The target is a rhodanese-related sulfurtransferase from Actinomycetes.

Target sequence: MTARIGRDELKAAIDAGTVTVVDALGGEYYAKQHLPGAVPLVAADVDAQAPALLPDRGAAIVTYCSNPACPNSGQVADRLTALGYTHVRKYREGIEDWVSAGLPTESA

Starting design, a 79-residue minibinder: SLLRFNLGDPSFYVSDEGDLYYSPDADEPPEKVKSFEVEYNGKTYRIDAKKTSKEDLIDALAFLEKKKDEINLLKVELQ

Folding the sequences together gives this model.
């Protein structure tokens, strides 16, 4: 279904500015801690907000949430794909993996 | 064939077709699952079998198996 991307490849893509990163948790979780440059977009809001937040349907997009048990990133990815986004991938291991590796995060 | 994930007494299984099964203990035959809920680190996760790909089920269950001493299985809804 939705292709995956690993931590090291995602970090390289973020550093290179070649990917748009979508935080599928949003809300207070996003405000307290998110991947660098991530935009918040939860599954319930995709249909209404994706055209404005993600105007390029061909852009490389990576969704993430907490950990592999969290369904949110897959739900967002599936809805984006249904809307015609063609290059959507998931960072399956999520922000827990990112933080455990000592990588930097941002807060709102 | 069924790929098994042991969460202590209960086990979950994923078929080659991506279907999810559950057995409450080793001697019970697996039954097909609609959804389950688990608590981990203060947060509840609900996994819906029809809304989750085979790859996502395997990844979720592998993660939960590794964390089995840190999770509480709250609910299993059979089909």
């Amino acid at each position: 279904m939705t292709a995956r991307i690993g931590r090291d490849e995602l970090k390289a893509a973020i550093d290179a500015g070649t990917v748009t990163v979508v935080d599928a948790l949003g809300g207070e979780y996003y405000a307290k801690q998110h991947l660098p440059g991530a935009v918040p977009l939860v599954a319930a809001d995709v249909d209404a907000q994706a055209p404005a937040l993600l105007p390029d349907r061909g852009a490389a997009i990576v969704t993430y949430c907490s950990n592999p048990a969290c369904p949110n990133s897959g739900q967002v990815a599936d809805r984006l794909t249904a809307l015609g986004y063609t290059h959507v991938r998931k960072y399956r291991e999520g922000i827990e993996d990112w933080v455990s590796a000592g990588l930097p995060t941002e807060s709102a | 064939s069924l790929l098994r994930f042991n969460l202590g007494d209960p086990s979950f299984y994923v078929s080659d077709e991506g279907d999810l099964y559950y057995s409450p203990d080793a001697d019970e035959p697996p039954e097909k699952v609609k959804s389950f809920e688990v608590e981990y680190n203060g947060k509840t996760y609900r996994i819906d079998a029809k809304k989750t790909s085979k790859e996502d089920l395997i990844d979720a269950l592998a993660f939960l198996e590794k964390k089995k001493d840190e999770i509480n299985l709250l609910k299993v809804e059979l089909q």

The site centres on the target loop from S66 to C70, with Y29, Q75, E96 and the basic residues R4, K90 and R92 around it. Every structure and outcome here is a computed view of the interface, not a laboratory measurement.

From strand 5 of the starting binder, K43 rests against target Y29, while Y45 hydrogen-bonds to target N67 and lies against A69 and C70. On binder helix 1, F63 covers target N67, P68 and A69, and L64 also meets A69. The same helix forms salt bridges from D56 to target K90 and from D59 to target R4 and R92.

## Mutant 1: K43→T + D56→G + F63→M

This variant is one to drop, with much worse predicted binding than the starting design. It shortens the side chain facing target Y29, removes the acid paired with target K90, and exchanges the ring covering the target loop for a flexible thioether. Glycine may also loosen the helix. No reliable pose emerges, and the loss cannot be assigned to any one mutation.

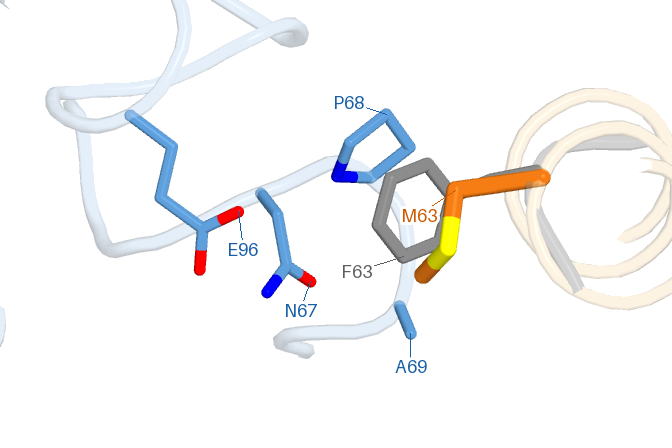
F63→M is overlaid on the earlier pose near target N67, P68, A69 and E96, with the old side chain gray, the new one orange and target residues blue. Throughout, dashed lines are the polar contacts of just the one model drawn; only those that persist from model to model count as bonds in the text.

## Mutant 2: D56→S

The D56→S variant's predicted affinity sinks far below that of the working design, still the starting sequence. Serine is small and polar but uncharged, so it cannot keep the salt bridge to target K90. This mutation alone leaves the binder without a dependable placement, which suggests that the charge pair helps anchor helix 1.

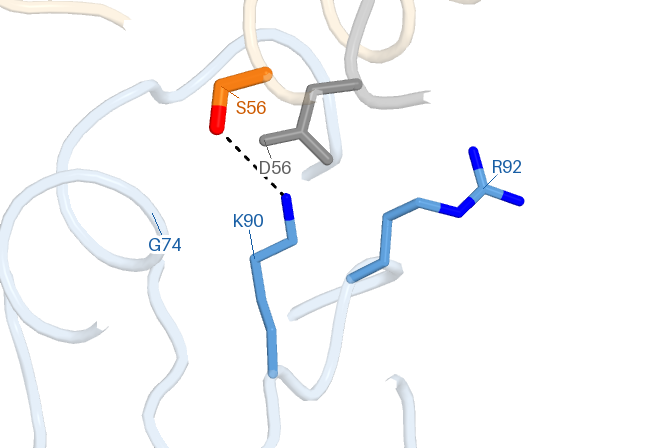
D56→S is shown with target G74, K90 and R92.

## Mutant 3: D56→Q

With D56→Q installed, the binder is expected to be far inferior to the working design. Glutamine suits a helix and can hydrogen-bond, yet the pose is again uncertain. Both a short and a long neutral side chain fail here, so the likely requirement is a negative charge facing target K90.

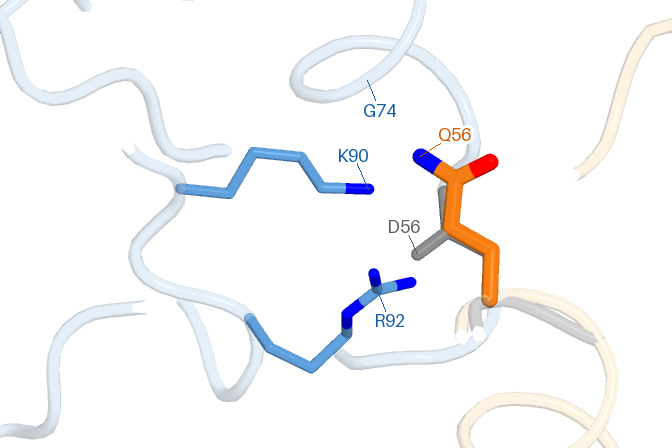
D56→Q is overlaid on the earlier pose beside target G74, K90 and R92.

## Mutant 4: Y40→R + Y45→F + D59→T

This combination is discarded, as it is predicted to bind much worse than the working design. Phenylalanine lacks the hydroxyl that Y45 can offer target N67, and threonine cannot form D59's salt bridges to target R4 and R92. Binder Y40, on strand 4, only grazes target N67 and E96 beforehand. The lost polar contacts are plausible causes, but there is no trustworthy pose to check.

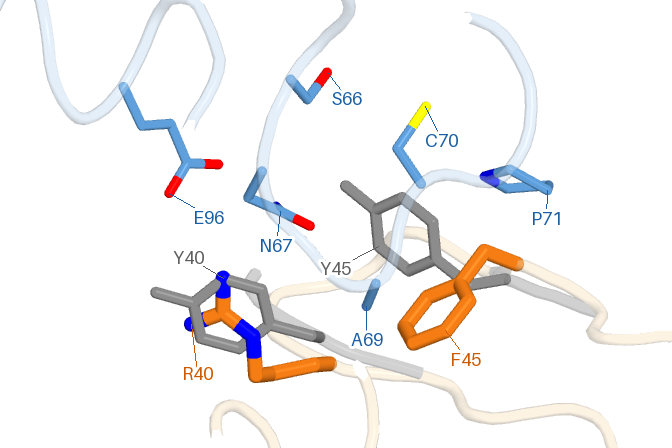
Y45→F + Y40→R are placed on the earlier pose with target S66, N67, A69, C70, P71 and E96.

## Mutant 5: D56→Q + D59→W + L64→I

This variant's modelled affinity falls far below the working design's. Both acids that pair with the target's basic residues are gone, and the leucine against target A69 becomes a β-branched residue. The binder finds no convincing position. D56→Q is damaging by itself, so little can be learned about the other two mutations.

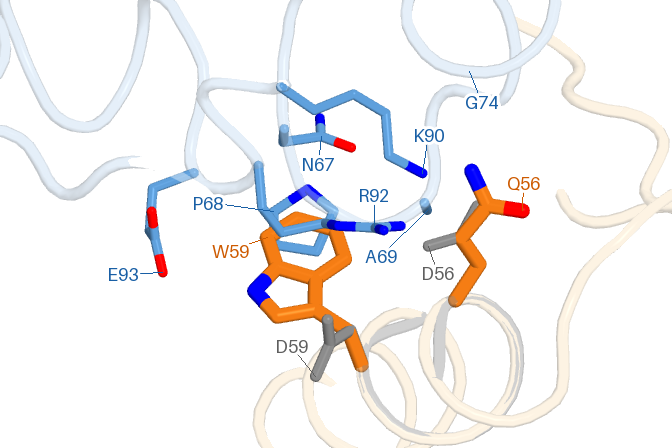
D59→W + D56→Q are overlaid on the earlier pose among target residues including P68, K90, R92 and E93.

## Mutant 6: Y45→S + D56→G + F63→L

With these mutations installed, the binder is predicted to be much weaker than the working design. Two aromatic rings that cover the target loop give way to smaller side chains, and the charge facing target K90 disappears. Losing packing and a salt bridge together probably explains why no clear pose is found.

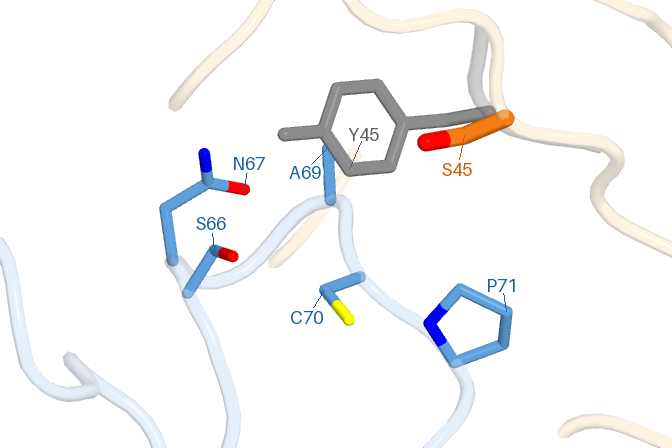
Y45→S is placed on the earlier pose beside target S66, N67, A69, C70 and P71.

## Mutant 7: Y40→A + I47→V + A60→L

This variant is dropped for a large loss in predicted binding. All three original residues make only light contact: Y40 with target N67 and E96, I47 with target A69, and A60 with target P68 and A69. Those contacts hardly explain the result, and the new pose is unreliable. Leucine may crowd the target loop, or the smaller strand residues may weaken the binder's own packing.

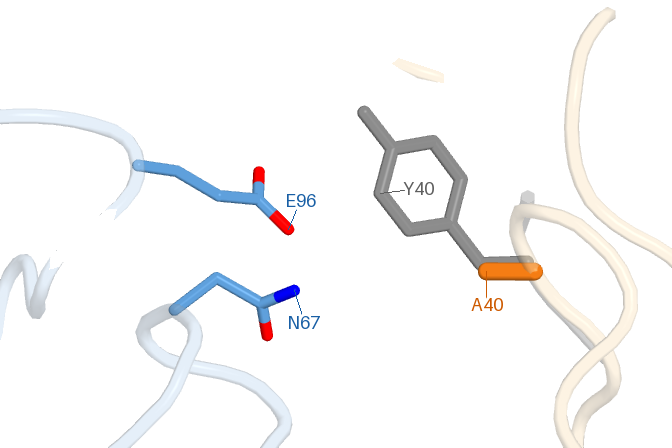
Y40→A is overlaid on the earlier pose near target N67 and E96.

## Mutant 8: E55→D + D59→G + L64→Y

The computed affinity of this variant lies far below the working design's. Binder E55 has no consistent target partner beforehand. Glycine removes D59's bridges to target R4 and R92 and may destabilize helix 1, while tyrosine may be too bulky against target A69. With no firm pose and three changes at once, these explanations remain open.

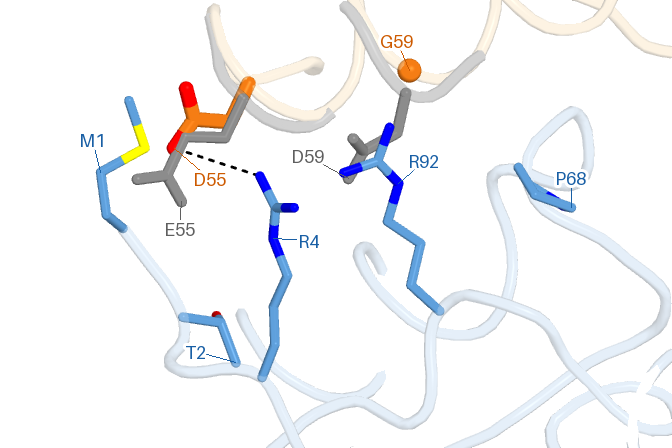
D59→G + E55→D are shown with target M1, T2, R4, P68 and R92.

## Mutant 9: Y45→F + E55→R

With Y45→F + E55→R in place, the binder is expected to be far poorer than the working design, and its placement is uncertain. Position 45 keeps its ring but presumably loses the hydrogen bond to target N67. Arginine at 55 adds positive charge beside the binder's acids, where it could repel the target's basic residues. Either change could be responsible.

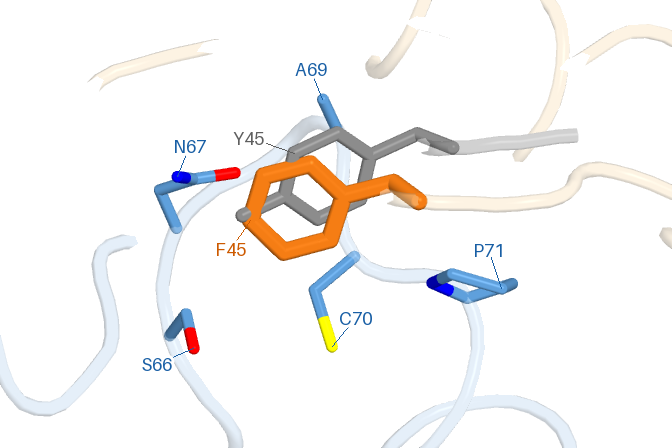
Y45→F is shown with target S66, N67, A69, C70 and P71.

## Mutant 10: D19→E + K51→E

This variant is a keeper, predicted to bind better, and it becomes the working design. Position 19, on strand 3, has no lasting target contact with either acid. In a binder loop, E51 now brushes target Q75, whereas K51 had no regular partner.

Elsewhere, binder Y40 gains packing and a hydrogen bond with target E96, and binder E55 gains a backbone hydrogen bond with target R4. Binder D59 stops packing against target R92. A more negative binder may settle better beside the basic residues, although neither mutation is tested alone.

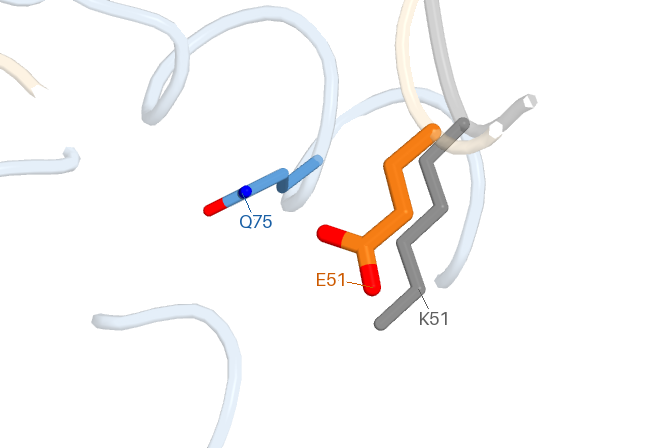
K51→E is shown with target Q75.

## Mutant 11: I47→S + E51→F + K67→I

This variant's predicted affinity drops far below that of the new working design. Binder I47, E51 and K67 only skim target A69, Q75 and E96, respectively, so direct contacts explain little, and no dependable pose remains. Serine may undermine the hydrophobic packing of strand 5, while the other mutations put nonpolar groups near polar target residues.

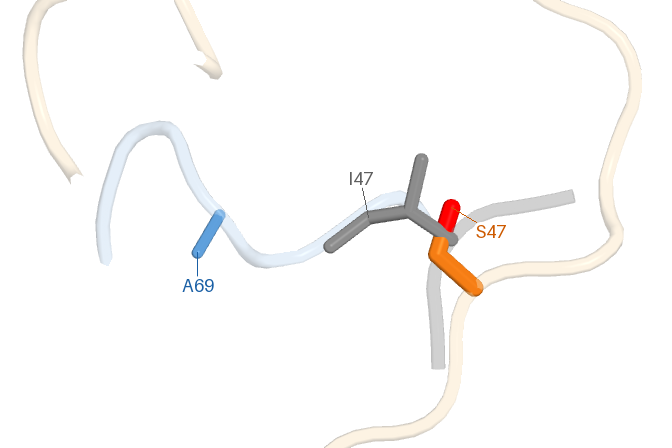
I47→S is overlaid on the earlier pose beside target A69.

## Mutant 12: D59→W + F63→Q

With D59→W + F63→Q installed, the binder is modelled as far inferior to the working design. A bulky neutral indole replaces the acid paired with target R4, and a polar amide replaces the ring over target N67, P68 and A69. Proline and alanine offer a nonpolar surface that probably suits phenylalanine better. The pose is unresolved, as is each mutation's share of the loss.

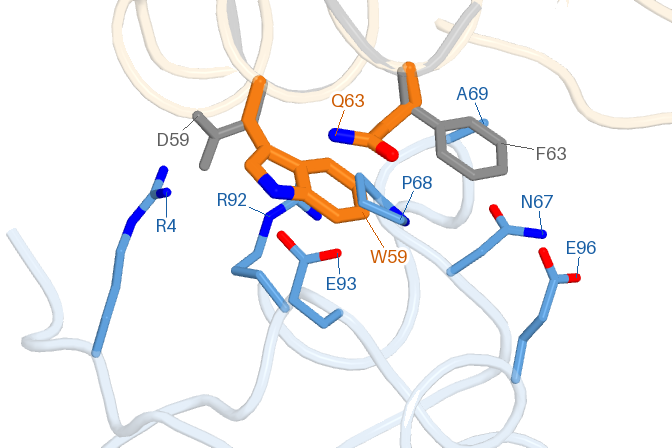
F63→Q + D59→W are placed on the earlier pose among target residues including R4, N67, P68, A69 and R92.

## Mutant 13: D56→S + F63→L

This pair is set aside, with much worse predicted binding and no reliable pose. In the working design, D56 forms salt bridges with target R4, K90 and R92, along with packing and a backbone hydrogen bond at R92. Serine cannot supply that charge, and it already fails alone in the starting design. Whether leucine can stand in for F63 therefore remains unknown.

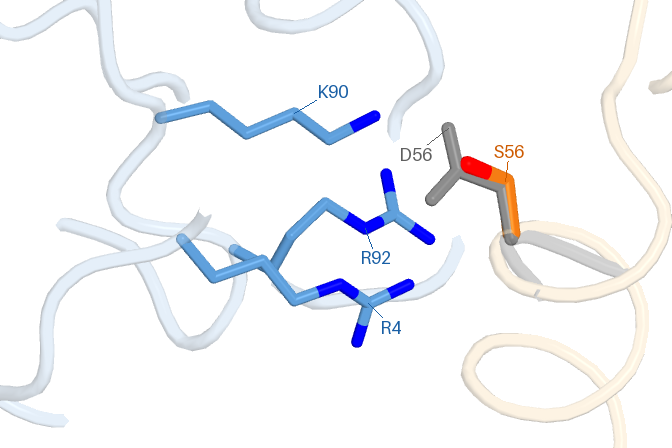
D56→S is overlaid on the earlier pose with target R4, K90 and R92.

## Mutant 14: P30→K

The P30→K variant's predicted affinity stays about level with the working design's. Neither proline nor lysine at this binder loop position makes sustained contact with the target, which probably explains why the added charge and flexibility matter little. The mutation is not carried forward.

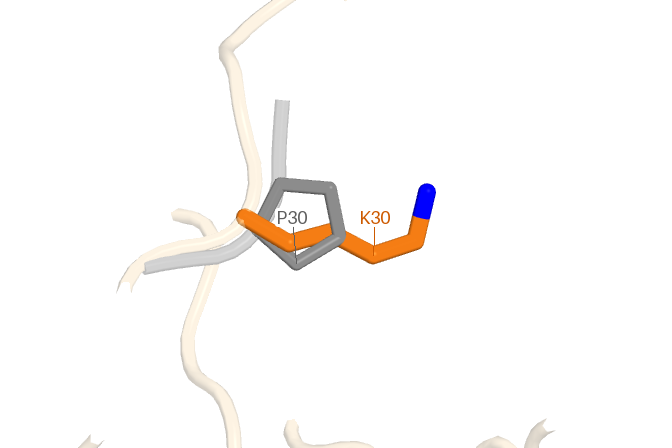
P30→K is shown with no target residue close enough to draw.

## Mutant 15: E70→K

With E70→K installed, the binder is predicted to be superior, and it becomes the working design. This binder loop position holds no regular target contact before or after the charge reversal, but binder F63 gains packing against target E96. The effect appears indirect, perhaps through the loop's shape or longer-range electrostatics, and the contacts do not settle which.

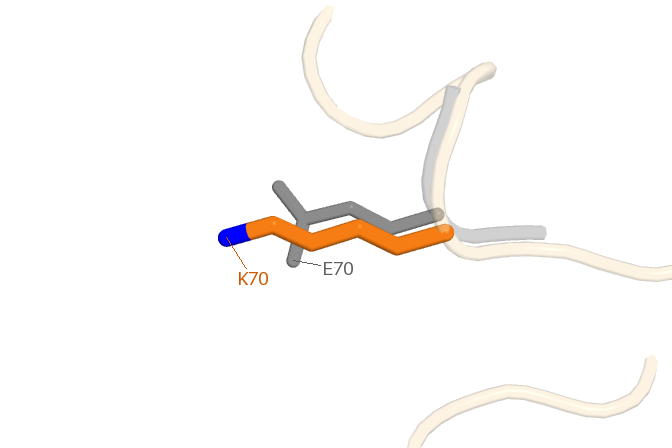
E70→K is shown with no target residue within drawing range.

## Mutant 16: N6→D + K43→M + L57→I

This variant is kept, with better predicted binding than the working design. M43 preserves the contact with target Y29 but gives up the hydrogen bond that K43 makes to target S66 in the working design. Uncharged methionine may suit the aromatic ring better. Binder positions 6 and 57 have no persistent target contact in either form, but could contribute through the fold.

Binder I47 now packs against target P71, E51 forms a backbone hydrogen bond with target Q75, and E55 bridges to target K90. In exchange, E55 loses its backbone hydrogen bond with target R4, and D56 loses its bridge to R4 and its backbone hydrogen bond with target R92. The gain belongs to the three mutations together.

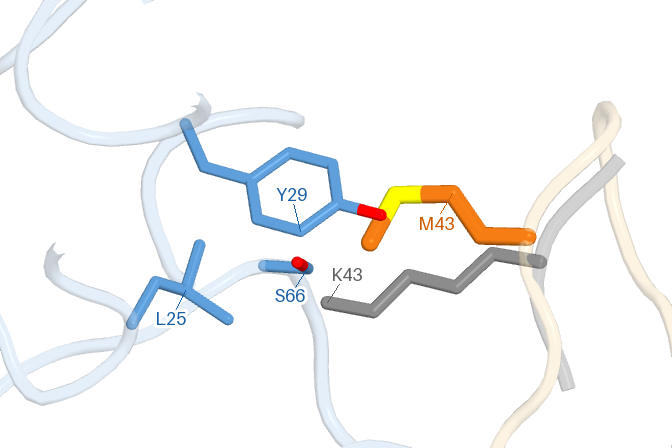
K43→M is shown with target L25, Y29 and S66.

## The best design and what the target favors

The best design is mutant 16, which carries N6→D + D19→E + K43→M + K51→E + L57→I + E70→K. It is predicted to bind far better than the start, and its interface is modelled with confidence.

Final sequence: SLLRFDLGDPSFYVSDEGELYYSPDADEPPEKVKSFEVEYNGMTYRIDAKETSKEDIIDALAFLEKKKDKINLLKVELQ

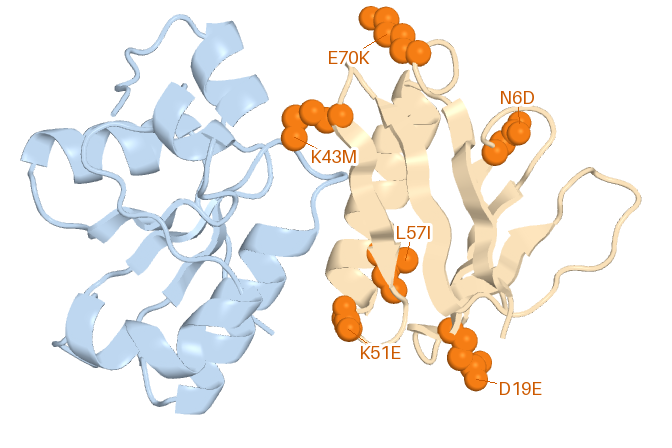
The final complex shows the target in pale blue and the binder in pale orange, with side chains that differ from the start as orange spheres.

The predictions favor an acidic patch on binder helix 1 facing the target's basic residues. In the final model, E55 pairs with target R4 and K90, D56 with target K90 and R92, and D59 with target R4 and R92. The evidence is firmest for D56, where serine and glutamine each cause a large predicted loss alone.

Over the target loop, the models favor aromatic and nonpolar side chains: binder Y45 with its hydrogen bond to target N67, F63 across target N67 to A69, and a small A60 and aliphatic L64 against target A69. Around these, binder Y40 hydrogen-bonds to target E96, M43 meets target Y29, I47 meets target P71, and E51 makes a backbone hydrogen bond with target Q75. These preferences rest on contacts and combined mutations, so each is less certain.

The predictions argue against neutralizing the helix acids and, more tentatively, against removing the interface aromatics or adding bulk beside target A69. They favor keeping that core intact and varying the rim and positions outside the interface.